# Side-chain replacements in a minibinder against a PcfK-like protein

The target was a PcfK-like protein, or possibly one domain of it. Its binding site spanned strands, loops and part of a helix, mixing many acidic side chains with hydrophobic patches and a few basic residues.

Target sequence: MNRIQKLEAEIQKLKKQESDKKKAKYQYLVGKCIHMAHTSYEKITAIVRVNSDEIGDEVVYDCIHVYFDNREDVNNSDSSIQLASYASEYVERIEKNIISQEAFDKAMDDCFAHIKKMSINE

Starting binder, 67 residues: SELRRRIRNRIIRKYAKRARDAIEDGKSDDYIDDIFEEAAEYFEELLGDGVEEHLADLADAVYFGSL

The two are predicted to dock like this:
């Protein structure tokens, strides 16, 4: 292995170490529940990777995603609970919109109750 | 500025993908409106004024296939 190849290998090692550090830095987000839209609730289950850009650090994550429109007399035909992969959001926005586990659980329970009601009603 | 343009384009690409996926999945107009409302909030937070113009650009990306 020549000098250039050795330097390139060391650069790649350092890049991987930095990527692993950023992924580890944001592991505290696993288990957090977030609510950024009126109808969308997410619980982060894994950090997949971190992208950095001009806005900041964007985490790519897996989550439990609940869609439930609790606005008054709206029919909730879009209600759903999904295991989503590769969702993404900027860390600052995630932290700004953290909700309690209890709020997430209520949204999920309400969504389940609605879906069940639709399955028995004719 | 170039920075503002890059930020605008990243937000548009992110939200256009969410909206197009939702449309393909048969989600309601209310569902799509919620995606646009979230994008509007983000445009205002990061870019300030011009939200209506940015939303128009987002709609172009969603419905007319730019990106």
């Amino acid at each position: 292995m020549n000098r250039i190849q050795k330097l390139e290998a060391e650069i790649q090692k350092l890049k991987k170490q930095e990527s692993d550090k950023k992924k580890a830095k944001y592991q505290y987000l696993v288990g957090k529940c977030i609510h950024m839209a009126h109808t969308s609730y997410e619980k982060i289950t894994a950090i997949v990777r971190v992208n950095s850009d001009e806005i900041g650090d964007e985490v790519v994550y897996d989550c439990i995603h609940v869609y439930f429109d609790n606005r008054e007399d709206v029919n909730n035909s879009d209600s759903s609970i999904q295991l989503a992969s590769y969702a993404s959001e900027y860390v600052e926005r995630i932290e700004k919109n953290i909700i309690s586990q209890e709020a997430f659980d209520k949204a999920m329970d309400d969504c389940f109750a609605h879906i069940k009601k639709m399955s028995i009603n004719e | 500025s170039e920075l503002r343009r890059r930020i605008r384009n990243r937000i548009i690409r992110k939200y256009a993908k969410r909206a197009r996926d939702a449309i393909e999945d048969g989600k309601s107009d209310d569902y799509i409106d919620d995606i646009f409302e979230e994008a509007a909030e983000y445009f205002e937070e990061l870019l300030g004024d011009g939200v209506e113009e940015h939303l128009a650009d987002l709609a172009d990306a969603v419905y007319f296939g730019s990106l």

All structures and changes in binding described here were predicted by calculation, and none was measured.

The binder met the target with its first two helices and the loop between them. Each variant was made from, and compared with, the best design so far.

## K14R

This replacement in the binder's first helix ranked lower than the starting design. K14 had formed a salt bridge with target E58, hydrogen-bonded to the side chain and backbone of S88, and rested against E89. Arginine kept the charge, so shape may have mattered, but the variant could not be placed reliably.

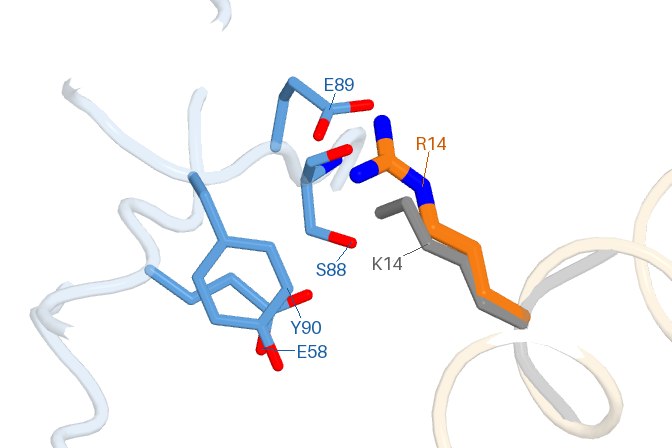
K14R laid onto the earlier design's pose, with the old side chain gray, the new one orange and target E58, S88, E89 and Y90 blue. Here and below, any dashes link polar atoms that lie close in one sampled model; only those that persist from model to model count as bonds in the text.

## R6Y and E41Q

Together, these replacements were predicted to bind more weakly. R6, in the first helix, had formed a salt bridge with target E54, which tyrosine could not supply. E41, in the second, had only grazed target M36 and R93. The new pose was uncertain, and the two effects could not be separated.

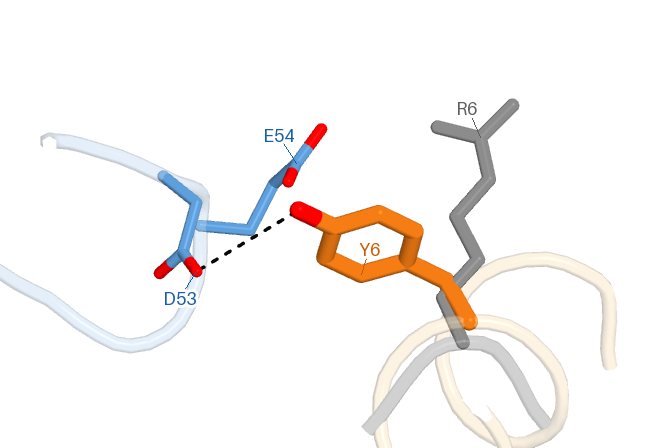
R6Y beside target D53 and E54.

## K14T and E41Q

The calculation disfavored this pair. Threonine, short and neutral, was unlikely to reproduce the links from binder K14 to target E58 and S88. No dependable pose confirmed that, however, and E41Q may have contributed.

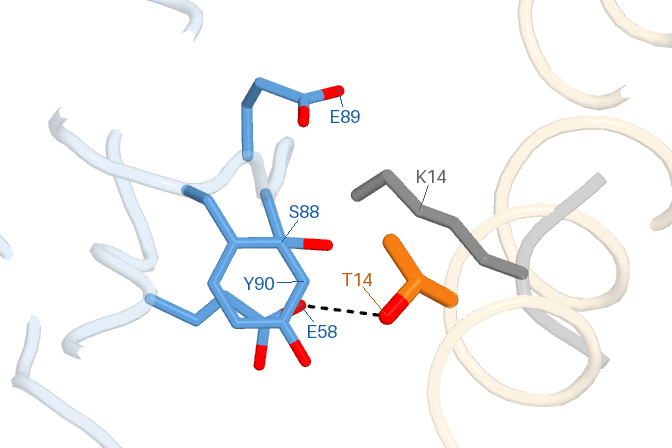
K14T with target E58, S88, E89 and Y90.

## R6K

Lysine at binder position 6 ranked lower. It retained the positive charge that had paired with target E54, but lacked arginine's reach and broad hydrogen-bonding tip. That difference was a plausible cause, although the lysine's contacts could not be established.

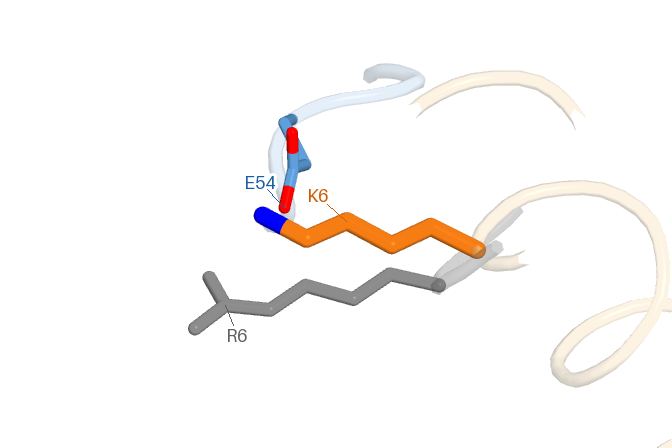
R6K next to target E54.

## E38V

This replacement in the second helix was predicted to bind far more tightly and became the best design so far. Both residues lay against target A37 and made a backbone hydrogen bond to R93, but glutamate also held a negative charge near target E89. Valine probably helped by removing that repulsion.

Nearby, binder Y15 switched its hydrogen bond from target R93 to E89, and binder D34 gained contacts with A37 and the H38 backbone. Binder S28 lost a hydrogen bond to target D78.

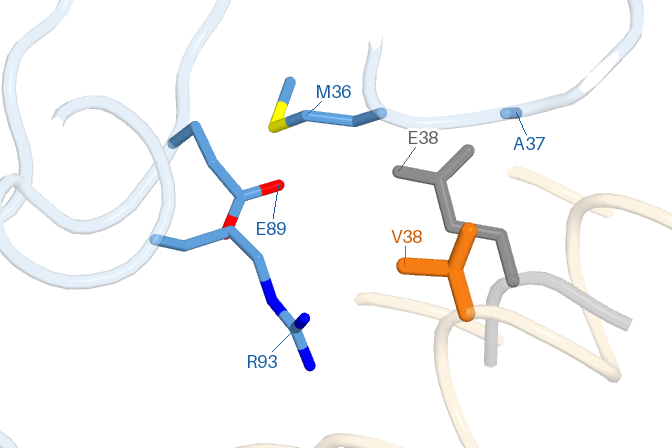
E38V among target M36, A37, E89 and R93.

## K14H

With histidine at position 14, the binder ranked far lower. H14 hydrogen-bonded to target E58 and touched S88, but lysine's salt bridge, hydrogen bonds to S88 and packing against E89 and Y90 were gone. Binder D34 also lost its hold on target H38. A shorter, mostly neutral ring appeared poorly suited to this acidic spot.

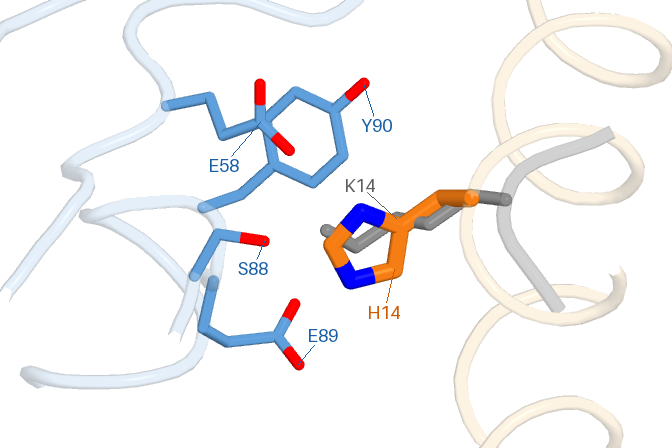
K14H facing target E58, S88, E89 and Y90.

## R10H

The calculation strongly disfavored this first-helix replacement. R10 had lain against target D53 and E54 and formed salt bridges with both. Histidine probably lacked the length and charge to do the same, though the model gave no trustworthy placement for it.

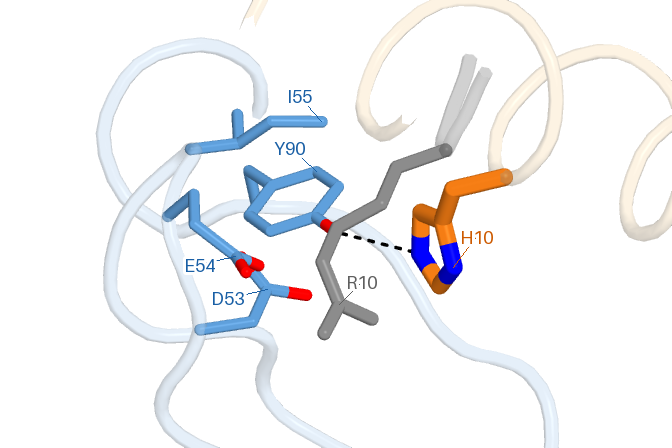
R10H with target D53, E54, I55 and Y90.

## I7L

Exchanging isoleucine for leucine in the first helix was predicted to worsen binding. I7 had packed against target I55. Leucine kept that contact and also reached target E54, while binder R6 lost its packing there and binder S28 regained its bond to target D78. The different branching may have disturbed the local fit, but the contacts offered no clear cause.

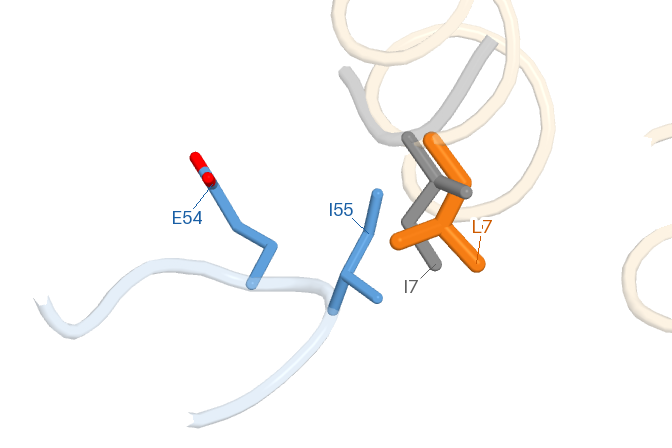
I7L alongside target E54 and I55.

## R10A and K27E

This double replacement ranked far lower, and its pose was unresolved. Alanine removed the side chain that had bridged to target D53 and E54. In the binder's loop, glutamate introduced a negative charge where K27 had lightly brushed target D78. Either change could have hurt, and this variant did not distinguish them.

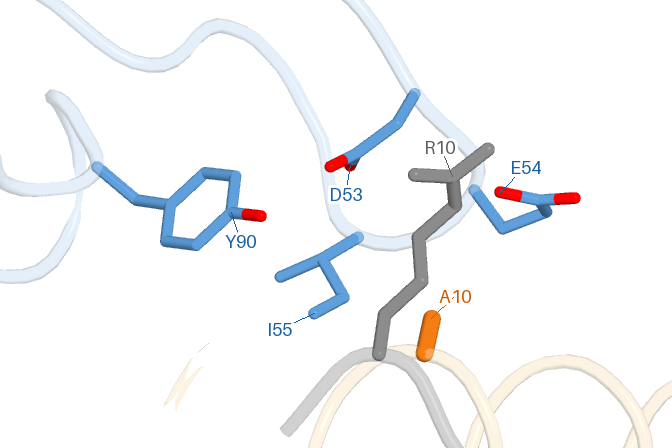
R10A near target D53, E54, I55 and Y90.

## K27R

Arginine at this loop position ranked higher and was carried forward with E38V. Whereas lysine had scarcely reached target D78, arginine hydrogen-bonded to its backbone and packed against target Y67. Its flat guanidinium group, able both to lie against an aromatic ring and to donate hydrogen bonds, probably suited this patch.

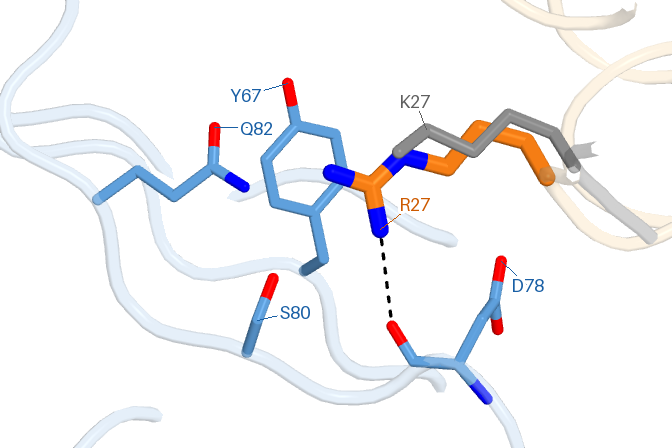
K27R with target Y67, D78, S80 and Q82.

## E37K

The variant with lysine at position 37, in the second helix, was predicted to bind worse. Glutamate had made only marginal contact with target H38, while lysine brought a positive charge close to target R71. That repulsion may have outweighed the restored hydrogen bond between binder S28 and target D78.

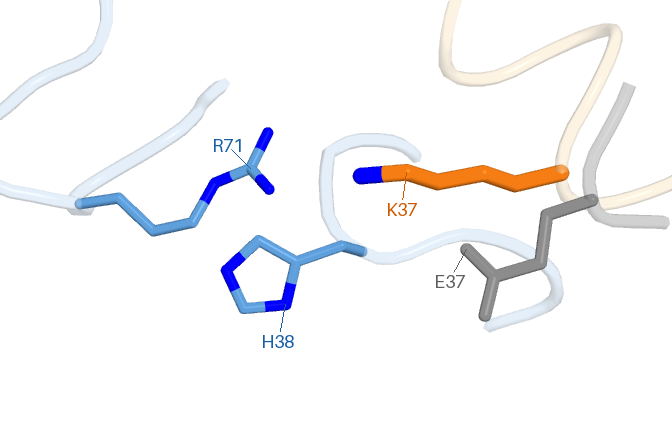
E37K beside target H38 and R71.

## R27E

Reversing the charge at binder position 27 was disfavored by the calculation. Arginine's packing against target Y67 and its bond to the D78 backbone gave way to faint contact with both. Glutamate was probably too short, and it could neither donate that hydrogen bond nor complement the aspartate's charge.

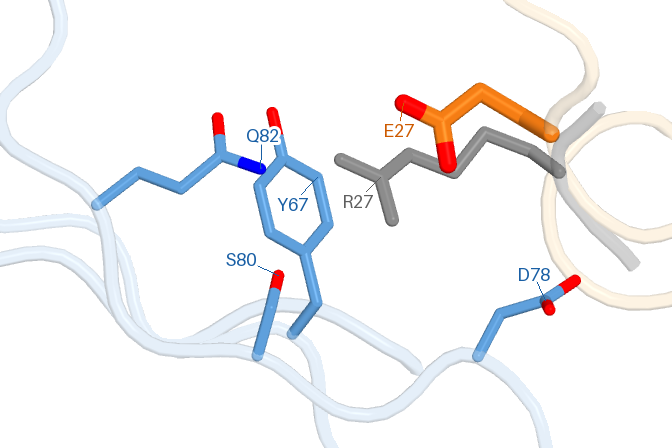
R27E near target Y67, D78, S80 and Q82.

## S28L

Leucine at the next loop position ranked lower. It preserved the backbone hydrogen bond to target D78 and added packing against that residue, while binder E45 lost a salt bridge with target R93. A hydrophobic side chain may have gained little from covering a carboxylate, which favors water or polar partners.

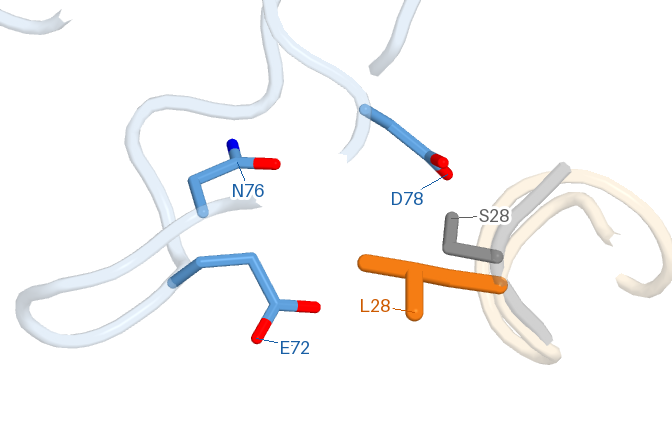
S28L with target E72, N76 and D78.

## D30K

This charge reversal in the second helix ranked about level with the best design so far and was not kept. It turned a like-charge approach to target D69 into a salt bridge. Binder S28 also regained a hydrogen bond to target D78, but binder R27 lost its bond to the D78 backbone, so gains and losses may have canceled.

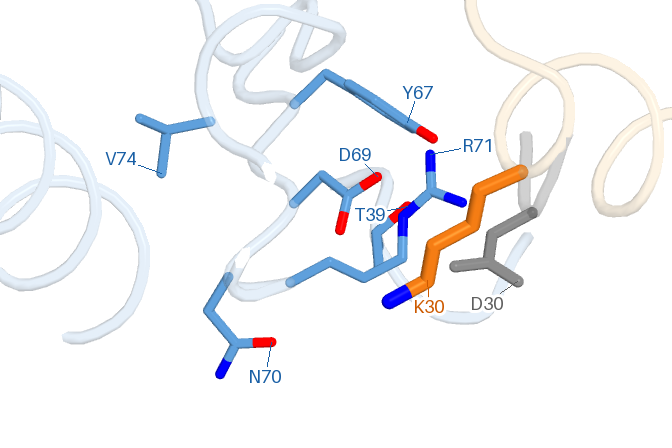
D30K among target T39, Y67, D69, N70, R71 and V74.

## E37R

Predicted binding was essentially unchanged with arginine at binder position 37, so glutamate stayed. Arginine packed against target H38 and hydrogen-bonded to it, where glutamate had hardly made contact. Unlike lysine, it showed no close approach to target R71, perhaps explaining the absence of a penalty. Its extra contacts brought no evident benefit.

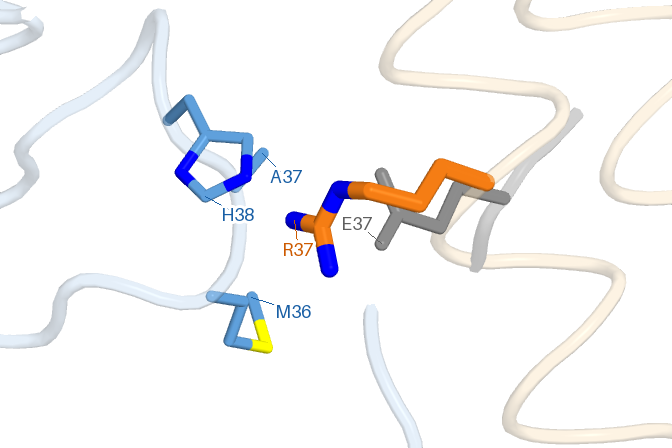
E37R next to target M36, A37 and H38.

## R10A

On its own, this replacement was predicted to bind far more weakly. R10 had formed salt bridges with target D53 and E54 and packed against D53 and I55, whereas alanine only skimmed the latter pair. Binder E45 also lost its bridge to target R93. Removing this arginine was thus enough for a large drop without K27E, probably through the loss of both charge and packing.

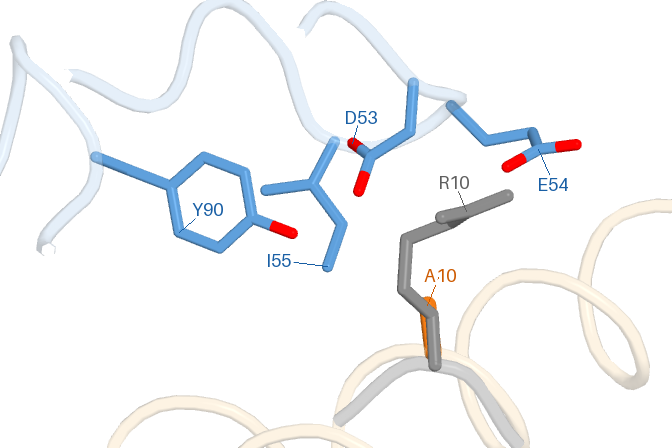
R10A facing target D53, E54, I55 and Y90.

## E41R

Arginine at position 41 of the second helix ranked lower. In the best design so far, E41 formed a salt bridge with target R93. Arginine found a hydrogen bond to the backbone of target M36, but set its positive charge beside R93. The new bond apparently did not compensate for turning attraction into repulsion.

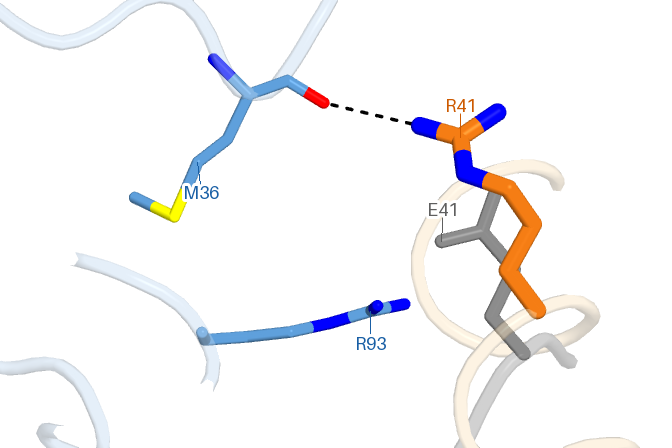
E41R with target M36 and R93.

## V38A and Y42M

The calculation favored this pair in the second helix, and both replacements joined K27R in the best design so far. V38 had by then only light contact with target M36, A37 and R93, and alanine retained just a touch on R93 while keeping the position uncharged.

Y42 had hydrogen-bonded to target E89 and packed against E89, Y90 and R93. Methionine gave up E89, kept Y90 and R93, and reached I55, suggesting that a flexible nonpolar chain fitted this patch. Binder E45 lost its bridge to target R93 and lay near the like-charged E92. Neither replacement was tested alone, so the gain belonged to the pair.

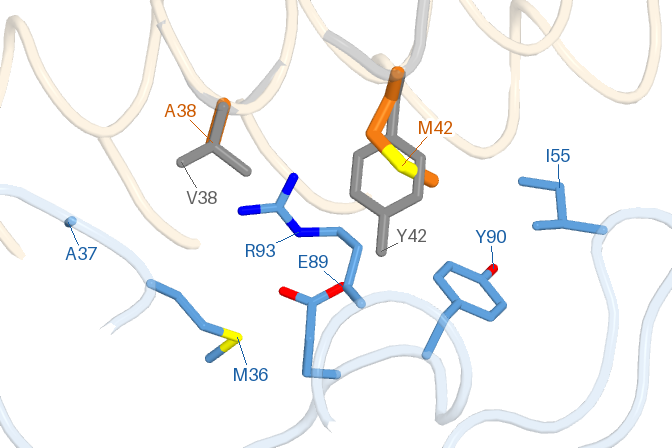
Y42M and V38A among target M36, A37, I55, E89, Y90 and R93.

## R27K

Returning the loop residue to lysine ranked far lower. In this background, R27 packed against target Y67 and held D78 through both a salt bridge and a hydrogen bond to its backbone. Lysine kept only the Y67 contact, suggesting that arginine's reach and geometry mattered beyond its charge.

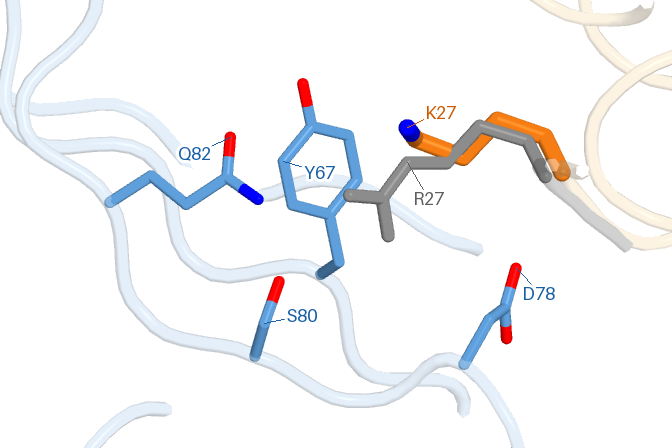
R27K beside target Y67, D78, S80 and Q82.

## The design with K27R, E38A and Y42M

The best design overall carried K27R, E38A (by way of valine) and Y42M. It ranked far higher than the start, and its interface was predicted with confidence.

Final binder: SELRRRIRNRIIRKYAKRARDAIEDGRSDDYIDDIFEAAAEMFEELLGDGVEEHLADLADAVYFGSL

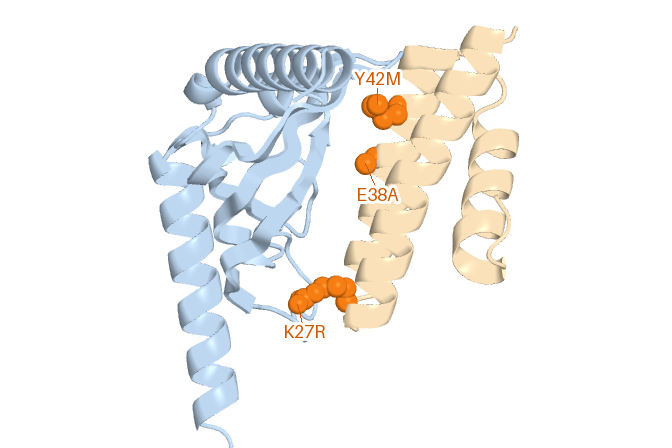
The final complex, with the target pale blue, the binder pale orange and side chains that differ from the start as orange spheres.

## What the predictions favored

Along the binder's first helix, the predictions favored particular basic residues facing the target's acids: arginine at 6 by E54, arginine at 10 by D53 and E54, and lysine at 14 by E58 and S88. In the loop, they favored arginine at 27 against target Y67 and D78. Lysine and arginine were not interchangeable at 6, 14 or 27.

Target I55 was covered by the nonpolar binder residues I7, I11, M42 and L46, with isoleucine preferred to leucine at 7. The second helix did best with a small, uncharged residue at 38 together with methionine at 42, and with glutamate at 41 facing target R93. Binder Y15, R18, Y31 and D34 also made contacts but were never varied.

The calculations argued against shortening or neutralizing binder residues 10 and 14, an acid at 27 or 38, leucine at 28, lysine at 37 and arginine at 41. Although the site was largely acidic, adding positive charge at 30 or 37 brought no predicted gain, so each charge was best judged against its immediate neighbors on the target.